Substitutions in a minibinder against a Variovorax acyl-CoA thioesterase

The target was an acyl-CoA thioesterase from Variovorax boronicumulans, a member of an enzyme family that hydrolyzes the thioester bond of acyl-CoA. The binding site ran along one of its β-strands and took in parts of neighboring strands, a helix and the N-terminal segment. All structures and effects on binding described here came from computation, and none was measured.

Target sequence: MISSMETSDINQFNFTYRRNLELNFRDFDSFQHVNNGVYFLWFENARVNLSMEVLQIFKASALPITMANIGCQFLCPIKIGDCVWIEAGISKVSEKSFELTYRVHEKLNGLCAVGTSIQVYFDHQTGRSSIFPTEVKNQLLHHSALKKRIK

Starting binder, 65 residues: MKNRGYKQKVFQKFAPDEEEARKYAKDAFEYYKKKGSDVRARVQKLDNPPGEFKYVVIVRARKRR

Predicted structure:
Amino acid sequence: MISSMETSDINQFNFTYRRNLELNFRDFDSFQHVNNGVYFLWFENARVNLSMEVLQIFKASALPITMANIGCQFLCPIKIGDCVWIEAGISKVSEKSFELTYRVHEKLNGLCAVGTSIQVYFDHQTGRSSIFPTEVKNQLLHHSALKKRIK
Amino acid sequence: MKNRGYKQKVFQKFAPDEEEARKYAKDAFEYYKKKGSDVRARVQKLDNPPGEFKYVVIVRARKRR
């Protein structure tokens, strides 16, 4: 897990989720760069919306998942006035978890951040994780962003 | 304008108890220290955890220039 927090080659994925990001004055720190915490909020939005679409669940509180891990590699700061967007996709599906990969792009500098998160199948009433029901795993696999061919 | 080689990694790992969290924090600290990174790792208890994950490990690793 620790070694997997290094930047991986994300060119092997065809991301299925894309949104422009709006920058608010509250997003910037005293150095006029976007706060690290804001990136995780962008990831959270993408994770929830993508998961709702994939699992065809129309209320975020009904999502049967919880996050076990999240990380971000910051490559280039984002400043006031920048044009930015996020891509996200399912990059791996396992028996009880799936991985999302995120890319944050800025128009002039290109790729500014790479994120990953691991979500586990989770019963919010019991507070316990388990393996995916077959139908849930199949929905996740069907929507995987992994390209057919890896160089 | 090109990417500037700004290299920082921040991640959070959720854990069910303090002992597991502190072990992970120590392992992460040692891992990034070996790689020559300026690393900080801390454990934080969650006030209102959503279940079994009562702790979060927060790691920040920055490559030295």

The binder's first strand paired with the target's strand, with binder Q8, V10, Q12 and F14 making backbone hydrogen bonds to target F74, C72, I70 and A68, respectively. Tyrosines on the binder's helix lay against target I2. Each variant was made from, and compared with, the best design up to that point, called the parent sequence.

The F11→R form, altered in the binder's pairing strand, was predicted to perform far better against the target than the starting design. Phenylalanine had packed against target M5 and G71. Arginine kept both contacts, extended along N69 and I70, and hydrogen-bonded to N69, T116 and the backbone of S4. Its long stem and polar tip probably suited a surface that offered both packing and hydrogen-bond partners. This variant became the parent sequence.

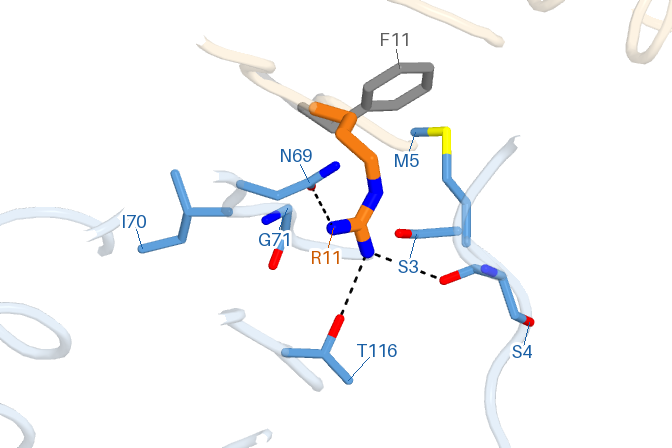
F11→R near target S4, M5, N69, G71 and T116, with the old side chain in gray, the new one in orange and target residues in blue. Dashes in these pictures mark polar contacts in a single prediction; the text goes by what most predictions agree on, which may be fewer bonds.

The Q8→K variant was expected to bind far more weakly than the parent sequence. Glutamine, near the start of the strand, had rested against target F74 and shared a backbone hydrogen bond with it. With lysine, the binder could not be placed reliably on the target. Lysine can make the same backbone bond, so the contacts did not explain the loss. Q8 stayed.

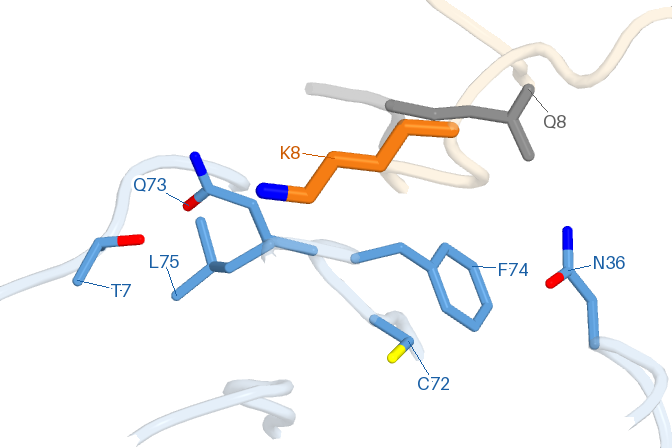
Q8→K near target Q73, F74 and L75, with the variant laid onto the parent's pose.

For F53→Y, in a binder loop, the computed effect on binding was strongly unfavorable. Phenylalanine had packed against target T66 and F122, whereas the tyrosine variant had no trustworthy docked arrangement. The added hydroxyl may have been hard to accommodate there, though no dependable model showed this. F53 was retained.

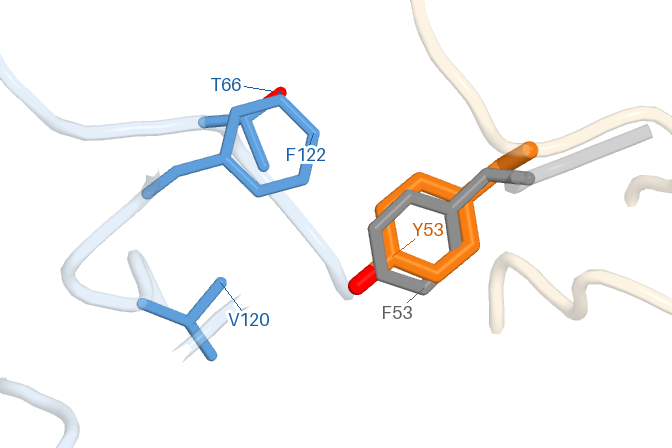
F53→Y near target T66, V120 and F122, with the variant superimposed on the parent's pose.

The P50→H form, changed in the same loop, performed better than the parent sequence in the prediction. Proline had only grazed target F122. Histidine packed against both F122 and T66, and nearby binder E52 gained a hydrogen bond to the backbone of target S129. The larger ring plausibly reached surface that proline could not. The substitution was carried forward.

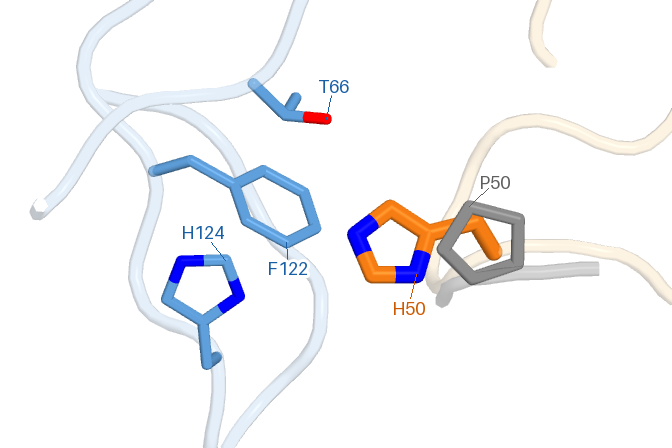
P50→H beside target T66, F122 and H124.

The G5→E variant was expected to bind on a par with the parent sequence. Glycine, in the binder's N-terminal loop, had made no lasting contact. Glutamate came close to target D29, a like charge, which offered no attraction but apparently cost little. It was not adopted.

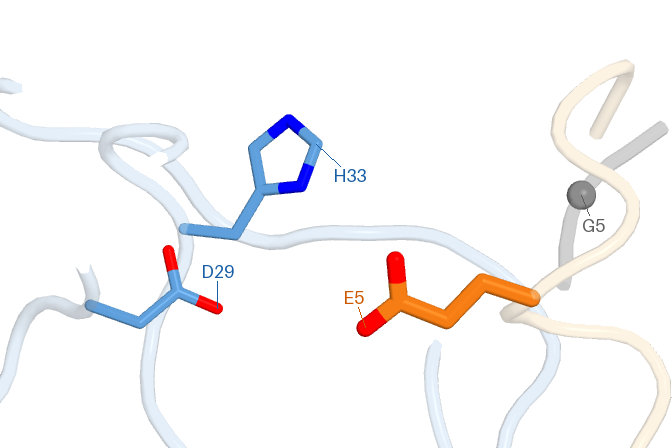
G5→E near target D29 and H33, with the parent laid onto the variant's pose.

Together, the strand substitutions V10→S and R11→Y had a strongly unfavorable predicted effect. Serine kept valine's contacts with target F40 and F74 and its backbone bond to C72, but set a small polar group against aromatic rings. Tyrosine touched only target M5 and G71, giving up arginine's hydrogen bonds to N69 and T116. Binder H50 and E52 also lost contacts. Either substitution could have been responsible, and both were discarded.

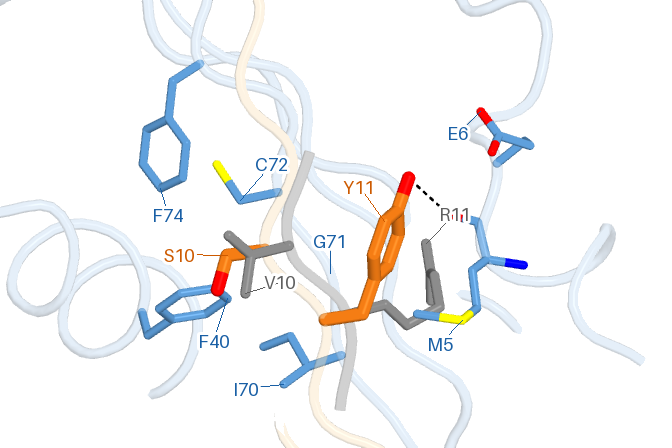
V10→S and R11→Y among target M5, F40, G71, C72 and F74.

The form carrying K9→E and R11→H was modelled as performing about as well as the parent sequence. On the strand, glutamate traded lysine's salt bridge with target E6 for a hydrogen bond to Q73. Histidine packed against target I2, M5 and G71 without arginine's hydrogen bonds. Those bonds were therefore not indispensable in this combination, perhaps because the new contacts compensated. The parent sequence was unchanged.

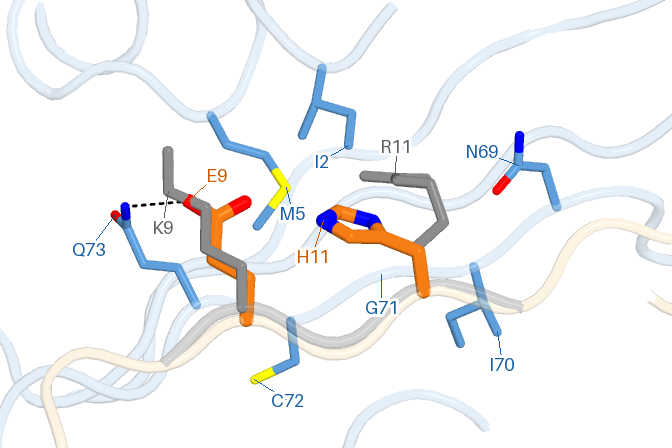
K9→E and R11→H near target I2, M5, N69, G71 and Q73.

The V59→L variant was predicted to bind more weakly than the parent sequence. Valine, on the binder's third strand, had no regular target contact, while leucine reached target M5. Binder Y24 shifted from target I2 to M5, and binder H50 and F53 both lost target F122. The extra bulk may have disturbed packing elsewhere by more than the new contact was worth. V59 stayed.

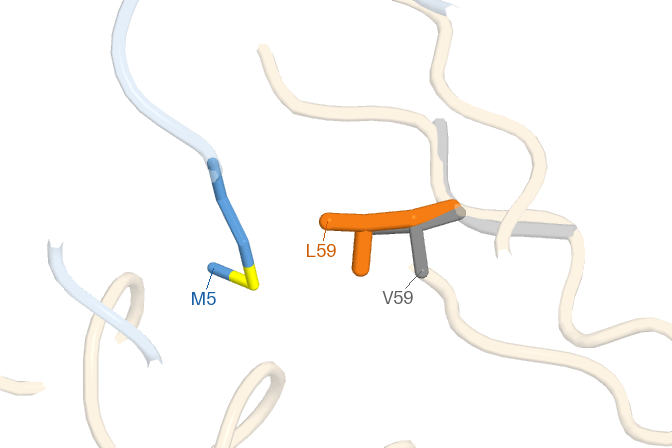
V59→L beside target M5.

The computed effect of V10→F was roughly neutral. Phenylalanine kept the backbone bond to target C72 and the packing on F40 but lost F74, while binder Y31 gained a hydrogen bond to target E6. A larger hydrophobic group seemed tolerable at this strand position without being an advantage, and it was not kept.

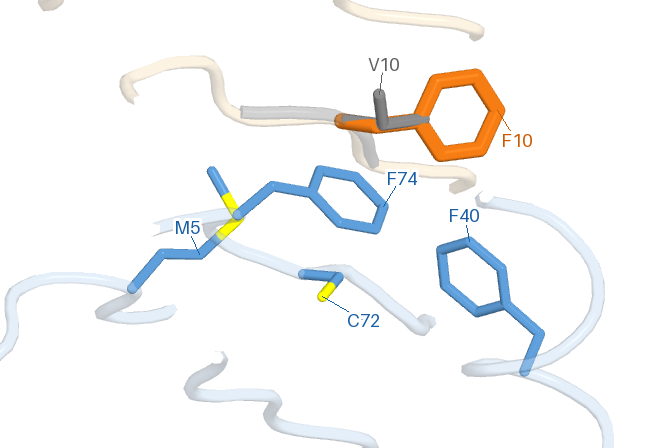
V10→F near target F40, C72 and F74.

The form combining V10→I and K13→N was predicted to outperform the parent sequence. Isoleucine preserved valine's contacts and added target N36, as might be expected of a slightly longer side chain with the same strand-friendly branching. Asparagine hydrogen-bonded to target N69, where lysine had only packed. In the binder's loop, H50 left target F122 and bonded to the backbone of M67, while E52 lost its hydrogen bonds. Neither substitution was tested alone, so the gain belonged to the pair, and both entered the parent sequence.

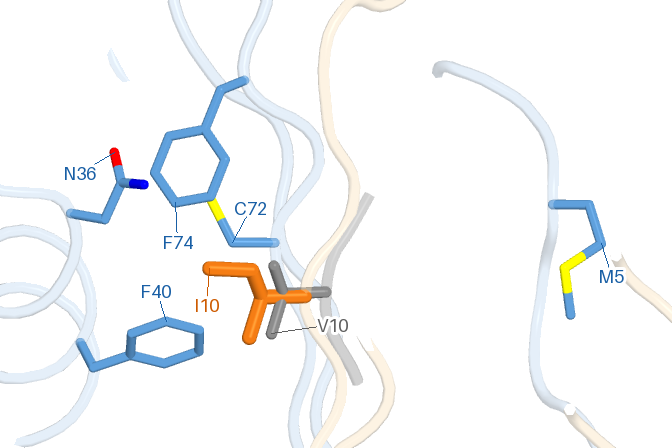
V10→I, one of the two substitutions, near target N36, F40, C72 and F74.

The K2→P variant was expected to match the parent sequence in binding. Neither residue made a persistent contact from this spot in the binder's N-terminal loop, which probably explained the indifference. K2 remained.

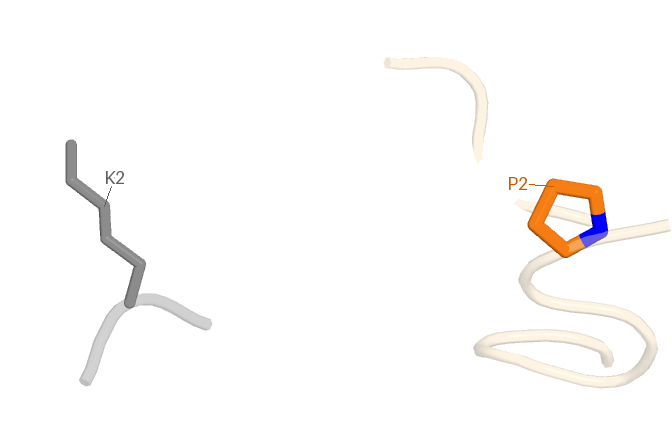
K2→P, with the parent laid onto the variant's pose and no target residue close enough to draw.

R11→T had an unfavorable predicted effect on binding. Threonine touched only target G71, losing arginine's packing along N69 and I70 and its hydrogen bonds to N69 and T116. Binder N13 and Y24 also stopped hydrogen-bonding to target N69. Threonine suits strands and is polar, but it was probably too short to span this surface. Arginine was kept.

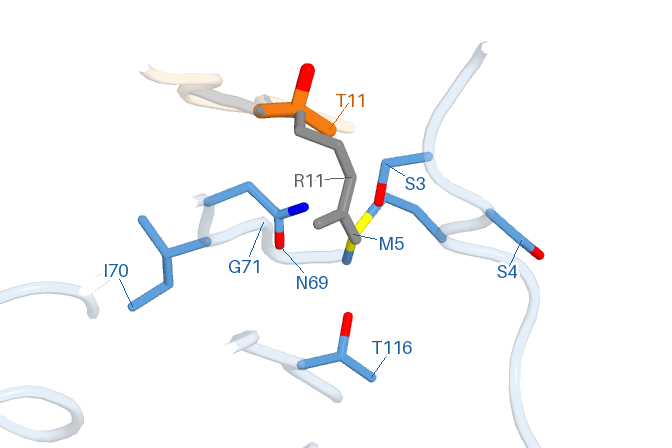
R11→T near target N69, I70, G71 and T116.

The R11→M form also performed worse than the parent sequence in the model. Methionine packed against target S4, M5 and G71 but replaced neither of arginine's hydrogen bonds, and binder F14 and H50 lost their contacts with target M67. Length without a polar end appeared insufficient, and R11 again stayed.

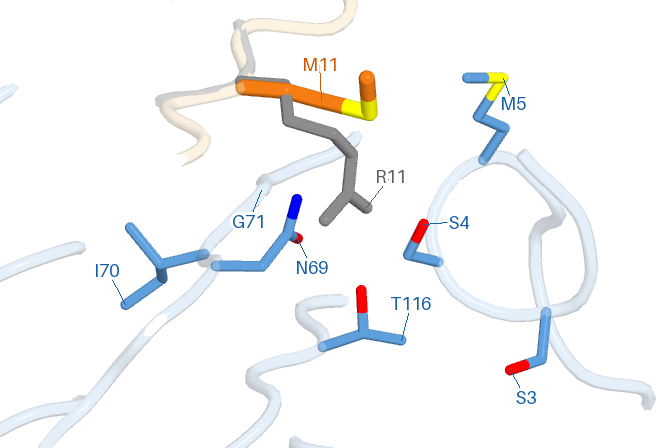
R11→M near target S4, M5, N69, G71 and T116.

The variant with M1→G and Q12→F was expected to bind about as well as the parent sequence. The binder's first residue stayed clear of the target in both forms. On the strand, phenylalanine kept glutamine's backbone bond and packing with target I70 and added F40. The extra aromatic contact brought no evident benefit in this pair, and neither substitution was retained.

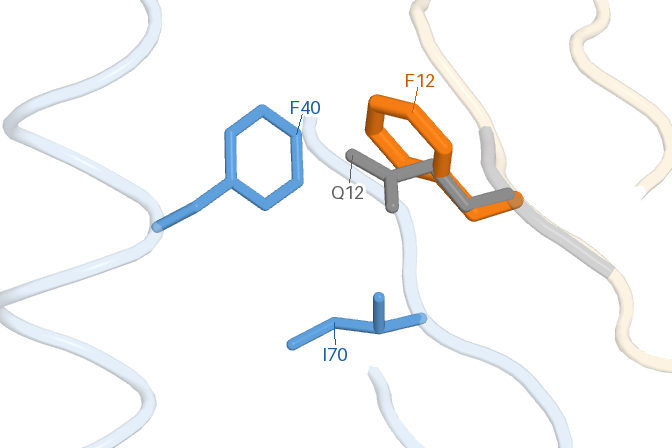
Q12→F beside target F40 and I70.

For E52→W, the computed effect was negligible. Glutamate, in the binder's loop, had only brushed target R128 and S129, whereas tryptophan packed against T66, V120, F122 and S129. Binder Y24, however, lost its hydrogen bond to target N69, which may have offset the added packing. E52 stayed.

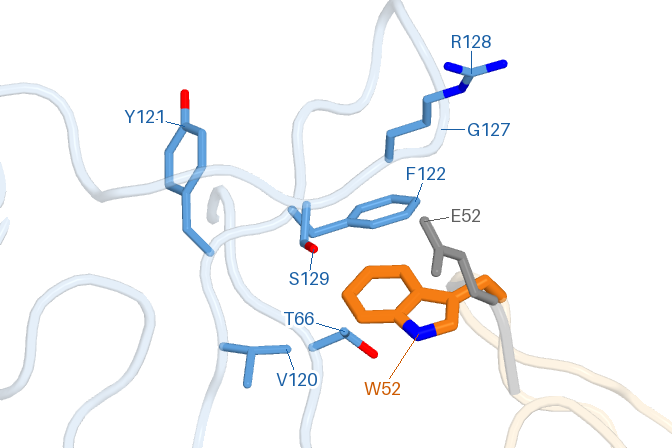
E52→W among target T66, V120, F122, R128 and S129.

The form with K9→E and N13→K was predicted to perform on a par with the parent sequence. Glutamate packed against target Q73 as lysine had, while the restored lysine at 13 packed on target N69 in place of a hydrogen bond. The binder shifted its pose, gaining a backbone bond from its K7 to target F74 and exchanging its H50 bond to M67 for one to T66. Asparagine at 13 thus seemed dispensable in this setting. The pair was not adopted.

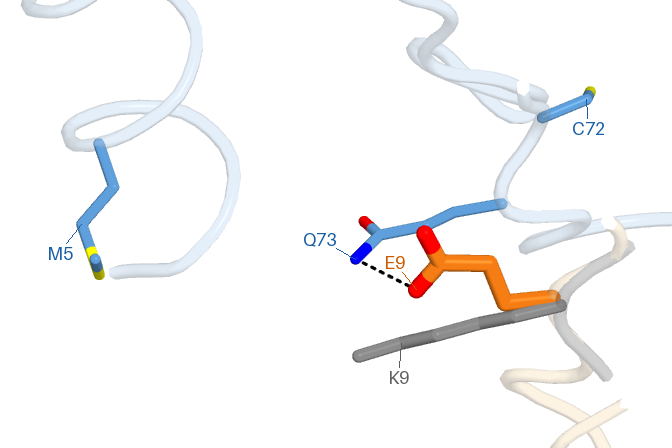
K9→E, one of the two substitutions, near target M5, C72 and Q73.

The Y6→S variant was expected to show much the same binding as the parent sequence. Tyrosine, in the loop before the strand, had lain against target Q73 and L75, and serine made no sustained contact. That peripheral packing apparently contributed little. The parent sequence kept Y6.

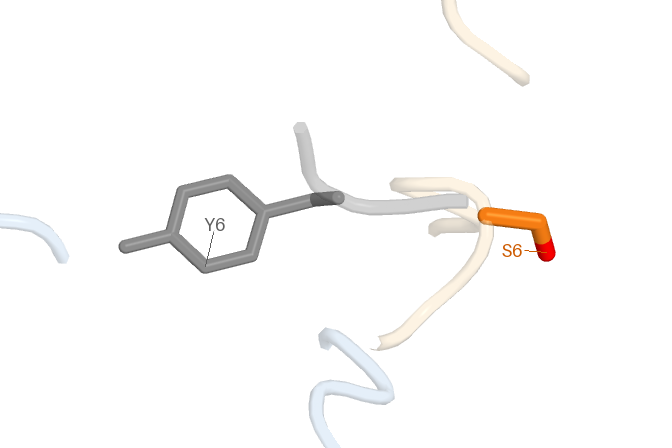
Y6→S, with the parent superimposed on the variant's pose and no target residue near enough to draw.

The best design overall carried V10→I, F11→R, K13→N and P50→H. Its interface was modelled with confidence, and it was predicted to bind far better than the starting design.

Final binder: MKNRGYKQKIRQNFAPDEEEARKYAKDAFEYYKKKGSDVRARVQKLDNPHGEFKYVVIVRARKRR

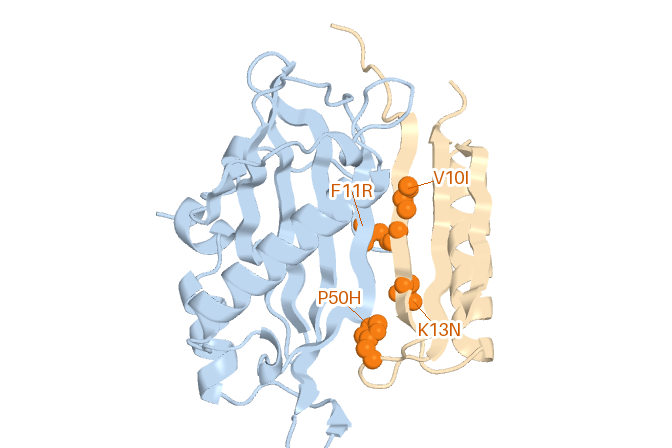
The final complex, with the target in pale blue, the binder in pale orange and the side chains that differ from the start as orange spheres.

For this target, the predictions favored a binder strand paired through positions 8, 10, 12 and 14 with target F74, C72, I70 and A68. Position 11 was best served by a side chain with both reach and hydrogen-bonding ability, with arginine engaging target N69 and T116. Phenylalanine, threonine and methionine did worse there, and histidine held level when combined with K9→E. The preferred pairing at 10 and 13 was a branched hydrophobic isoleucine against target N36, F40 and F74 with an asparagine toward N69. The binder's loop did best with histidine at 50 and phenylalanine at 53, near target T66 to A68.

The predictions argued against lysine at 8, tyrosine at 53, leucine at 59, and serine at 10 combined with tyrosine at 11. Larger aromatic groups at 10, 12 and 52 offered no clear gain, nor did the substitutions tried in the binder's N-terminal loop.